Q: The site on this PH domain-containing protein from Plasmodiidae combines a strand with backbone groups to satisfy and a helical surface mixing greasy and charged side chains. How does a 66-residue minibinder cover both?

The target sequence is MFKMEIVNEGWVFKQSKYLKRLRKRYIILTKNFICSFKSEYYQGEKPTEILYLNKFTELTSMDDIRKIKSISSELGLEDIHLFNVCYNNRKILFATMDKDEKNKWIRHISKQMIRPTVLVNE

The starting binder is DRRDELKSLIRLLLEAIDDGEANLTIKAYTKNGVSYLSVRTDDGEDYAQFDEDDLDIILSMFDAPQ

Structure prediction before any mutation:
């Protein structure tokens, strides 16, 4: 049985792969990947998506007022904060409900991106 | 020196994260056997080289309390 070391976890709104809709997902980050789940009781469950960090080319903080307003309206939430990753030529949007959560995700993800096991060849 | 430039870039990155910079882009990649960290803010884009010997220092800076 392999033990998964969790670097960070929590509820985040994440853009889905095919419909490009923001879905509330329980996200876990390890040293090698991000997994998304429909529930915080994720152990033994199939993730909705697995994102391998060695396919992350960029991590971006986004402060597009128009996009923030559009997403706030879609979700019925105020004070949302956006970041995105470029994953294998796909831009994936994430939204959190406070700035500290966004900053924490960016800090943890960027830390893992510099590890030799996940560096992207250019 | 190279290590001082790397530390300065990491410091800039961590400050930008804590400030919630409106336009922050982070890349880490290897090109021709050399590892690079790239950070773009509203002020521009900066790069620093690093290698495996630098990793402990880099990770300790990320783990430092703010």
């Amino acid at each position: 049985m392999f033990k998964m070391e969790i670097v960070n976890e929590g509820w985040v709104f994440k853009q889905s792969k095919y419909l490009k809709r923001l879905r509330k997902r329980y996200i876990i980050l390890t040293k090698n990947f991000i997994c998304s789940f429909k529930s915080e009781y994720y152990q033994g469950e199939k993730p909705t998506e697995i994102l391998y960090l060695n396919k992350f080319t960029e991590l971006t903080s986004m402060d597009d007022i128009r996009k923030i307003k559009s997403i706030s309206s879609e979700l019925g939430l105020e004070d949302i904060h956006l970041f995105n990753v470029c994953y294998n030529n796909r831009k994936i949007l994430f939204a959190t409900m406070d700035k500290d959560e966004k900053n924490k995700w960016i800090r943890h993800i960027s830390k893992q991106m510099i590890r030799p096991t996940v560096l992207v060849n250019e | 020196d190279r290590r001082d430039e790397l530390k300065s870039l990491i410091r800039l990155l961590l400050e930008a994260i804590d400030d919630g910079e409106a336009n922050l882009t982070i890349k880490a990649y290897t090109k021709n056997g050399v590892s690079y960290l790239s950070v773009r803010t509203d002020d521009g884009e900066d790069y620093a080289q690093f290698d495996e010997d630098d990793l402990d220092i880099i990770l300790s800076m990320f783990d430092a309390p703010q």

A: All the structures and binding outcomes here are computed, and none is measured. The binder's first strand pairs with the target backbone at L59 and S61. Binder I17 lies against target N103, I106 and R107, while binder A28, L37, F50, I58 and F62 surround target I114. Each step mutates the parent, meaning the best design so far.

Q: Do G20Q, I26S and Y29H leave predicted binding unchanged?

A: No, it falls sharply, and the variant has no reliable placement on the target. In the parent, I26 sits on the pairing strand against target L59 and S110, and serine would remove most of that nonpolar bulk. That is a plausible cause, although changing G20 near target K99 and N103, or Y29 beside target E122, could also matter.

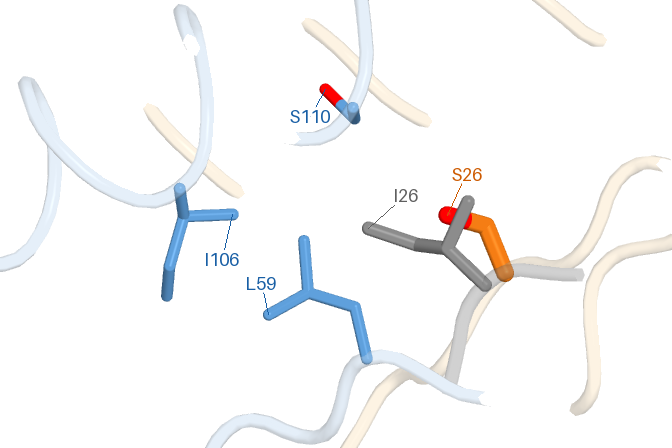
I26S laid onto the parent's pose, with the old side chain gray, the new one orange and target L59, I106 and S110 blue. The close-ups each come from a single predicted structure, whose polar contacts are dashed; a bond that most other predictions lack is treated as absent in the text.

Q: Is the binder predicted to bind better with D18A, A22D and I57L?

A: No, about the same, so the parent stays. A18 gives up a salt bridge to target R107. In the loop, D22 forms one with target K99 but also brings its negative charge close to target D63, so gains and costs may cancel. Position 57 makes no lasting contact either way.

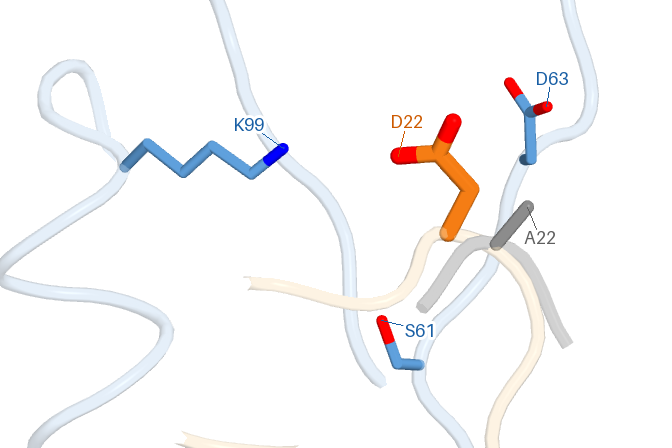
A22D with target S61, D63 and K99.

Q: Should A28D, F50L and E52R count as a predicted gain of binding?

A: No, they bring a large loss, with no trustworthy pose. A28 rests against target M113 and I114, where a carboxylate would probably be poorly solvated. F50L also shrinks a side chain covering target I114 and L119, while E52 only grazes the target.

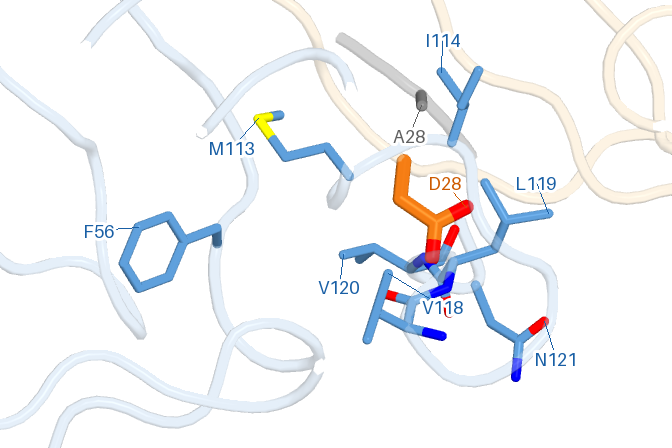
A28D laid onto the parent's pose, with target M113, I114 and L119.

Q: Does the variant with A22S, S35N and L55E gain or lose predicted affinity?

A: It gains, and becomes the parent. On the second helix, E55 keeps leucine's contact with target P116 and adds a salt bridge to target R115. S22 retains the backbone hydrogen bond to target D63 and adds one through its side chain, while N35 settles against target L119. Any of these could contribute.

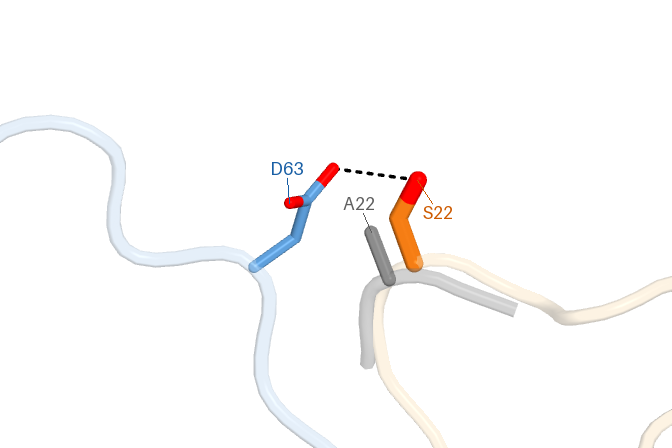
A22S with target D63.

Q: Are D19K, G20S and F50Y expected to keep, gain or lose binding?

A: They are likely to gain it, and are carried into the new parent. Y50 keeps the ring against target I114, P116 and L119, and its hydroxyl can now hydrogen-bond to the I114 backbone. Where glycine hardly reached the target, S20 touches its K99 and hydrogen-bonds to its N103. K19 has no steady partner. The added hydroxyls offer an explanation, though neither is tested alone.

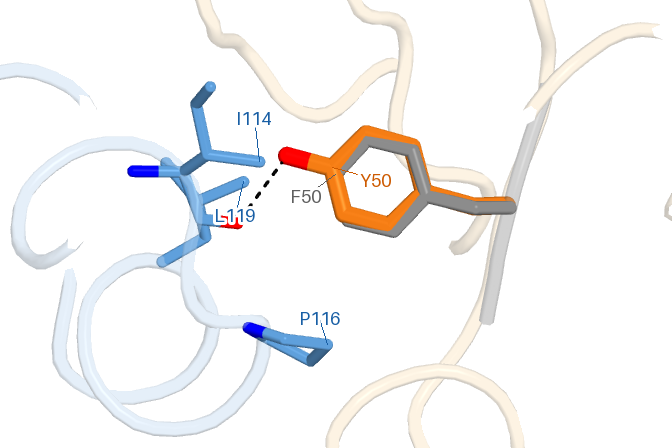
F50Y with target I114, P116 and L119.

Q: True or false: S20N, Y50F and I58L would favor binding in the prediction.

A: False, they disfavor it. F50 loses the hydrogen bond to target I114 and, of tyrosine's contacts, retains only target L119. N20 switches its hydrogen bond from target N103 to K102, while L58 still meets target I114. Binder E55 also loses a hydrogen bond that it makes in the parent to the backbone of target T117, suggesting that this end fits less closely.

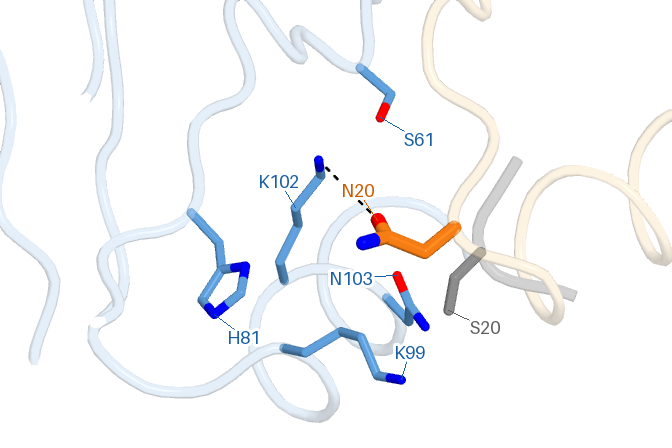
S20N with target K99, K102 and N103.

Q: Is predicted binding unchanged by S20T, A28P and N35R?

A: No, it drops steeply, and no convincing complex forms. Proline at 28 removes a backbone NH and probably distorts the strand beside target I114 and L119. The branched T20 and the long, charged R35 might also fit poorly.

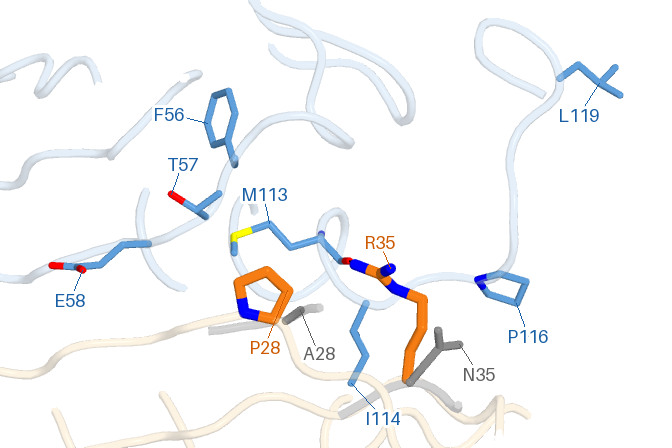
A28P and N35R with target T57, M113, I114 and L119.

Q: Do S22Y, K27T and I58L improve predicted binding?

A: No, they worsen it. Y22 loses the backbone hydrogen bond to target D63, perhaps because the loop must shift to accommodate a ring. L58 now only brushes target I114, while T27 keeps lysine's contact with target E58.

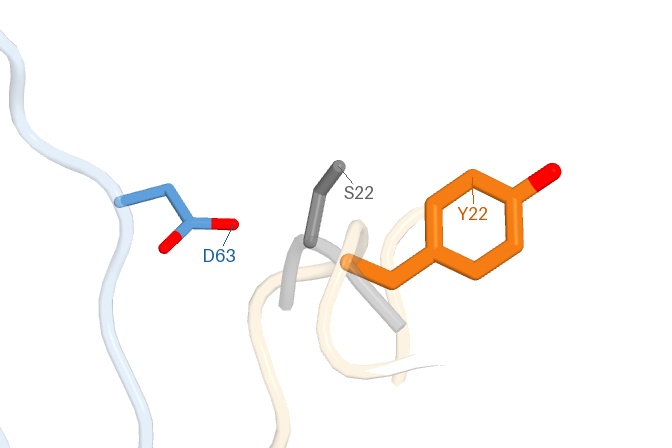
S22Y with target D63.

Q: Do N23E, L24I and E55I make a gain-of-binding variant in the prediction?

A: No, they are neutral, and the parent stands. I55 still touches target P116 but gives up the salt bridge to target R115 and the hydrogen bonds to target T117. New strand contacts may compensate: E23 meets target T60, binder T25 hydrogen-bonds to it, and I24 leans on target S61 while preserving the backbone pairing.

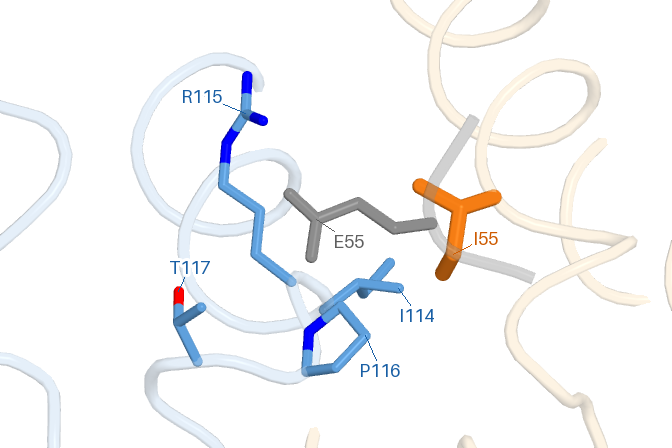
E55I with target R115, P116 and T117.

Q: Which way does predicted affinity move with L13Y, S22Y and I58V?

A: Far down, with no dependable pose. Tyrosine at 22 again accompanies a loss. V58 shortens a side chain touching target I114, and Y13 adds bulk to the first helix near target S110 and I114. Either might explain why this loss is deeper.

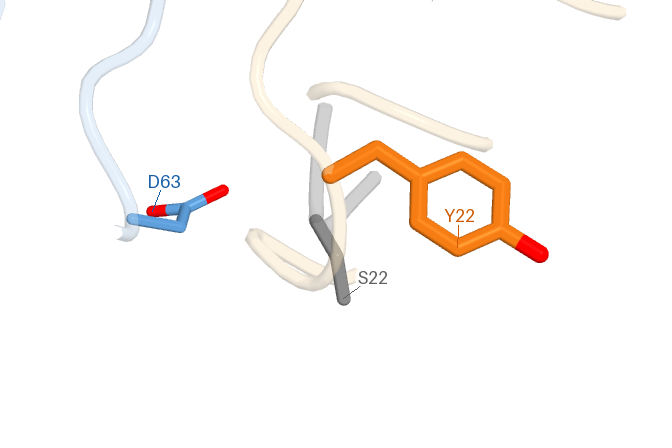
S22Y with target D63.

Q: Should I expect I17L, S22G and N35Q to keep, gain or lose binding?

A: A large loss is predicted, and the binder's position becomes uncertain. I17 fits against target N103, I106 and R107, and leucine's different branching may not suit that surface. Glycine could also loosen the loop at target D63, and Q35 lengthens a side chain beside target L119.

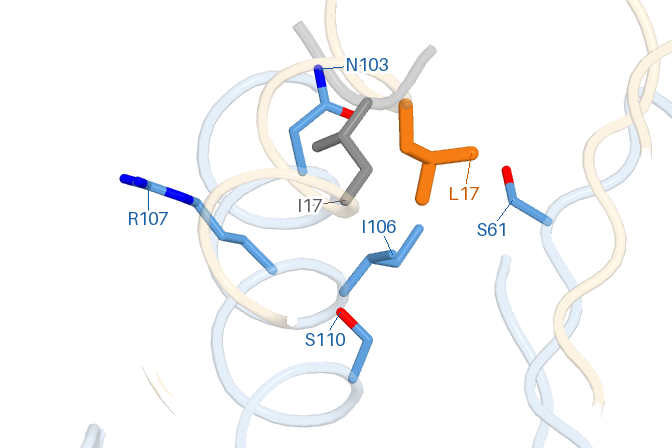
I17L laid onto the parent's pose, with target N103, I106 and R107.

Q: True or false: L24Q, T30I and Y50I are predicted to favor binding.

A: False, they weaken it. I50 still reaches target P116 and L119, but loses both the contact with target I114 and the hydrogen bond to its backbone. Binder A28 also comes away from that residue. Q24 preserves the pairing with target S61 and position 30 stays peripheral, so poorer coverage of target I114 is a likely cause.

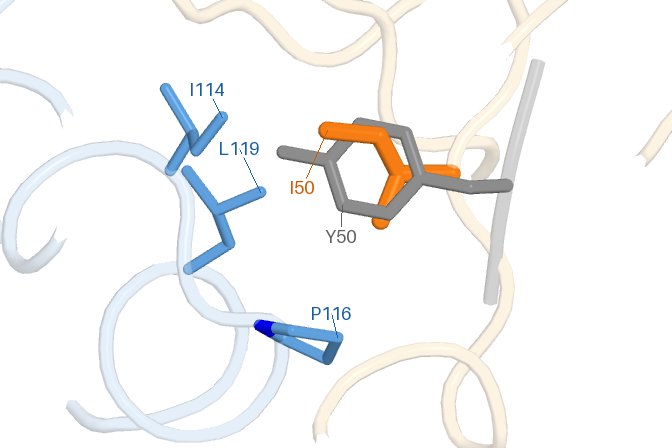
Y50I with target I114, P116 and L119.

Q: Do T30N, E55R and F62R leave computed binding where it is?

A: No, it falls a long way, without a credible pose. R55 puts a positive charge where glutamate paired with target R115. R62 replaces a ring lying across target S110, K111 and I114 with another positive charge. Repulsion and lost packing are both plausible, whereas T30 had little contact to lose.

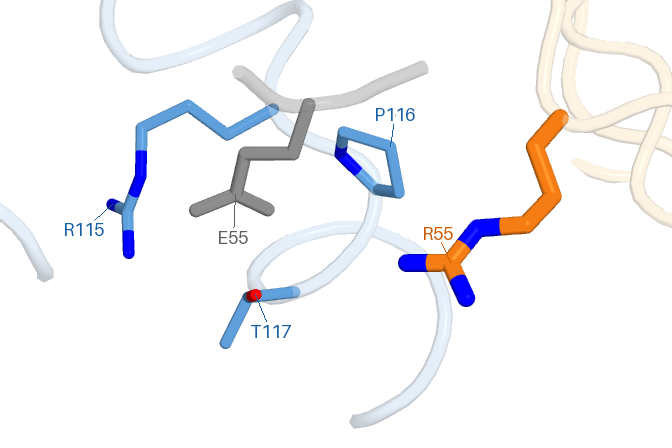
E55R laid onto the parent's pose, with target R115, P116 and T117.

Q: Is binding modelled to be better with A28Y, D51S and E55K?

A: No, much worse. Y28 makes new hydrogen bonds to the backbone of target T57 and S110, but binder I26, N35 and L37 all lose contacts, as though the ring wedges the surfaces apart. K55 keeps target P116 but loses target R115 and T117. S51 has no steady contact.

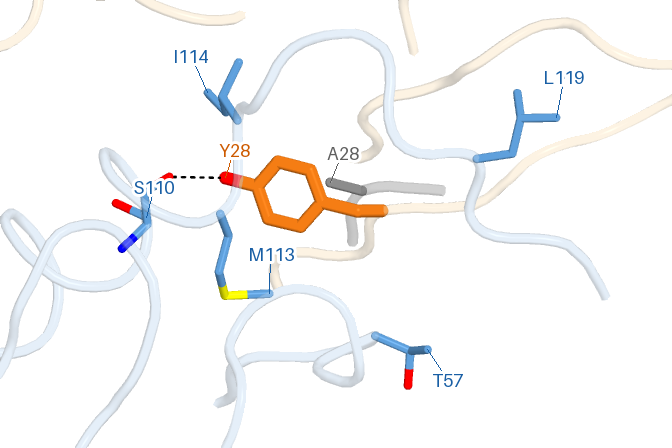
A28Y with target T57, S110, M113 and I114.

Q: Would T25N, L37R and D51Q be classed as a predicted gain?

A: No, as a heavy loss, with no well-defined complex. L37, on the second strand, helps enclose target I114, and arginine would bring charge into that nonpolar cluster. T25N also replaces a good strand former next to target E58. D51 lies at the fringe.

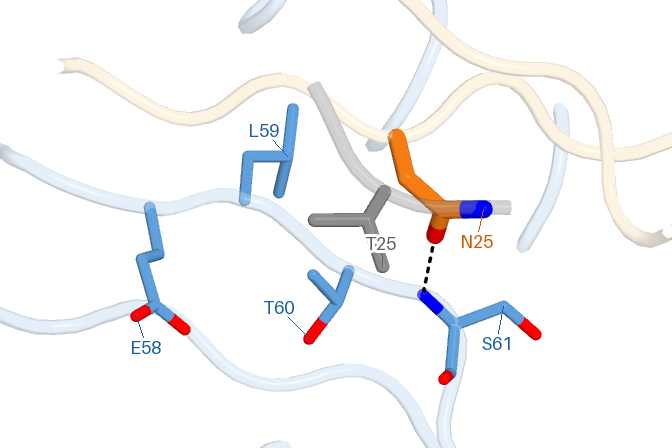
T25N with target E58, L59, T60 and S61.

Q: Is affinity predicted to rise or fall with S22A, T30L and Y50W?

A: It falls greatly. W50 spreads over target I114, R115, P116 and L119 but lacks tyrosine's hydrogen bond, and binder A28 and E55 lose contacts, possibly displaced by the larger ring. A22 keeps its backbone bond to target D63, and L30 only skims the target. These contacts do not fully explain so large a loss.

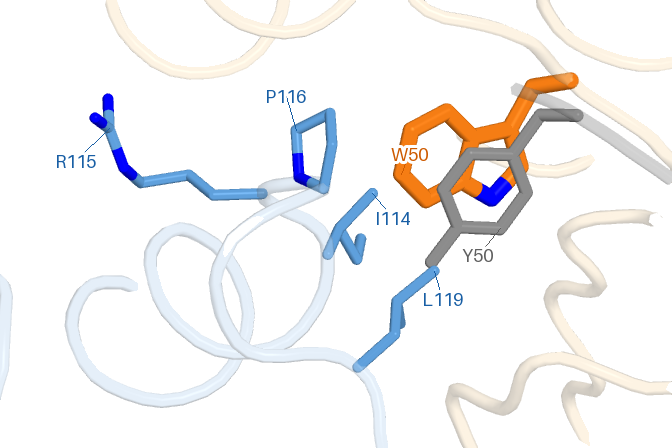
Y50W with target I114, R115, P116 and L119.

Q: Are S20G, N23R and E55L expected to keep, gain or lose binding?

A: They are likely to keep it, so the parent is retained. G20 loses the hydrogen bond to target N103, L55 keeps only target P116, and R23 hardly engages. Binder K19, Y29 and T30 pick up contacts that may offset this. The polar bonds at 20 and 55 therefore seem dispensable in this combination.

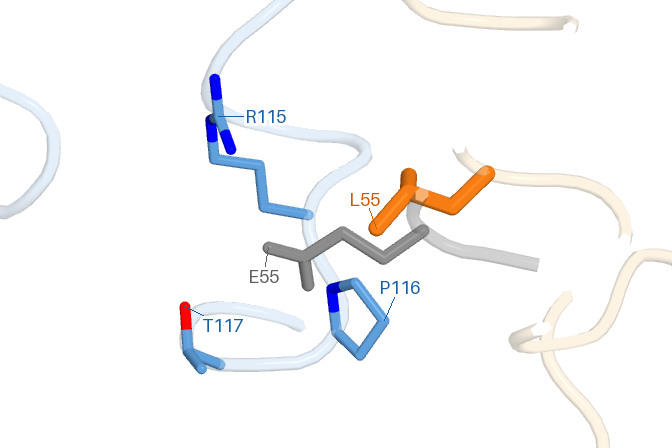
E55L with target R115, P116 and T117.

Q: True or false: L24F, A28E and E55D would favor predicted binding.

A: False, they strongly disfavor it, leaving no reliable pose. E28 again places an acid by target I114. D55 keeps the charge but may be too short to reach target R115 or lie along P116, and F24 adds bulk to the pairing strand.

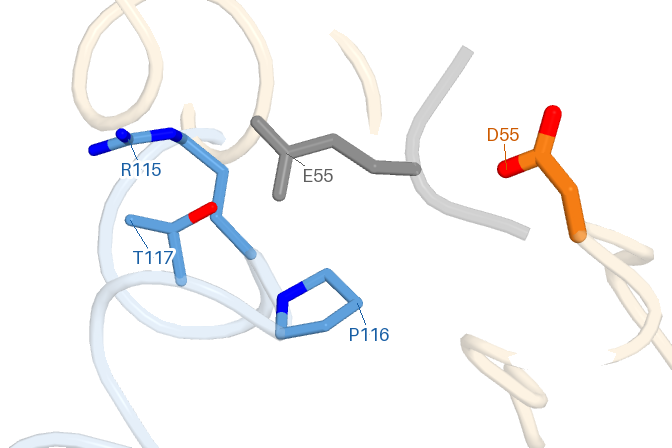
E55D laid onto the parent's pose, with target R115, P116 and T117.

Q: Does predicted binding stay the same with I17P, L24D and I26L?

A: No, it drops severely, and the binder cannot be placed with confidence. Proline probably disturbs the first helix where its backbone bonds to target N103. Aspartate is a poor strand former opposite target S61, and L26 changes the shape presented to target L59 and S110.

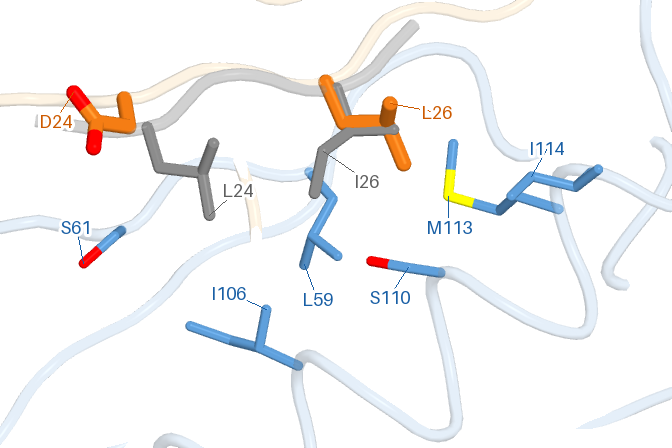
I26L and L24D laid onto the parent's pose, with target L59, S61 and S110.

Q: Which design is best overall?

A: The one from step five, carrying D19K, G20S, A22S, S35N, F50Y and L55E. It is predicted to bind far better than the start, with a confidently modelled interface.

Its sequence is DRRDELKSLIRLLLEAIDKSESNLTIKAYTKNGVNYLSVRTDDGEDYAQYDEDDEDIILSMFDAPQ

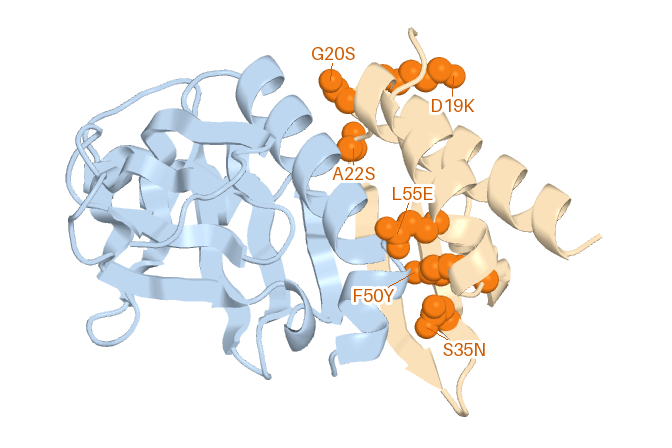
The whole final complex, with the target pale blue, the binder pale orange and side chains that differ from the start as orange spheres.

Q: What does this target want from a binder?

A: The mutations come in groups, so preferences at single positions are inferences. The predictions favor an intact strand, with binder positions 24 and 26 pairing with target S61 and L59, and isoleucine at 17 and 26. Around target I114 they favor a small A28 and nonpolar L37, I58 and F62, together with Y50, which offers both a ring and a hydrogen bond to the target backbone.

At the edges, they favor small residues at binder positions 20 and 22, with serine at both in the best design. Glutamate at 55 complements target R115 and T117, although leucine and isoleucine are tolerated in some combinations. The predictions argue against charge in the cluster around target I114, proline at 17 or 28, bulky rings at 22 or 28, and lysine, arginine or the shorter aspartate at 55.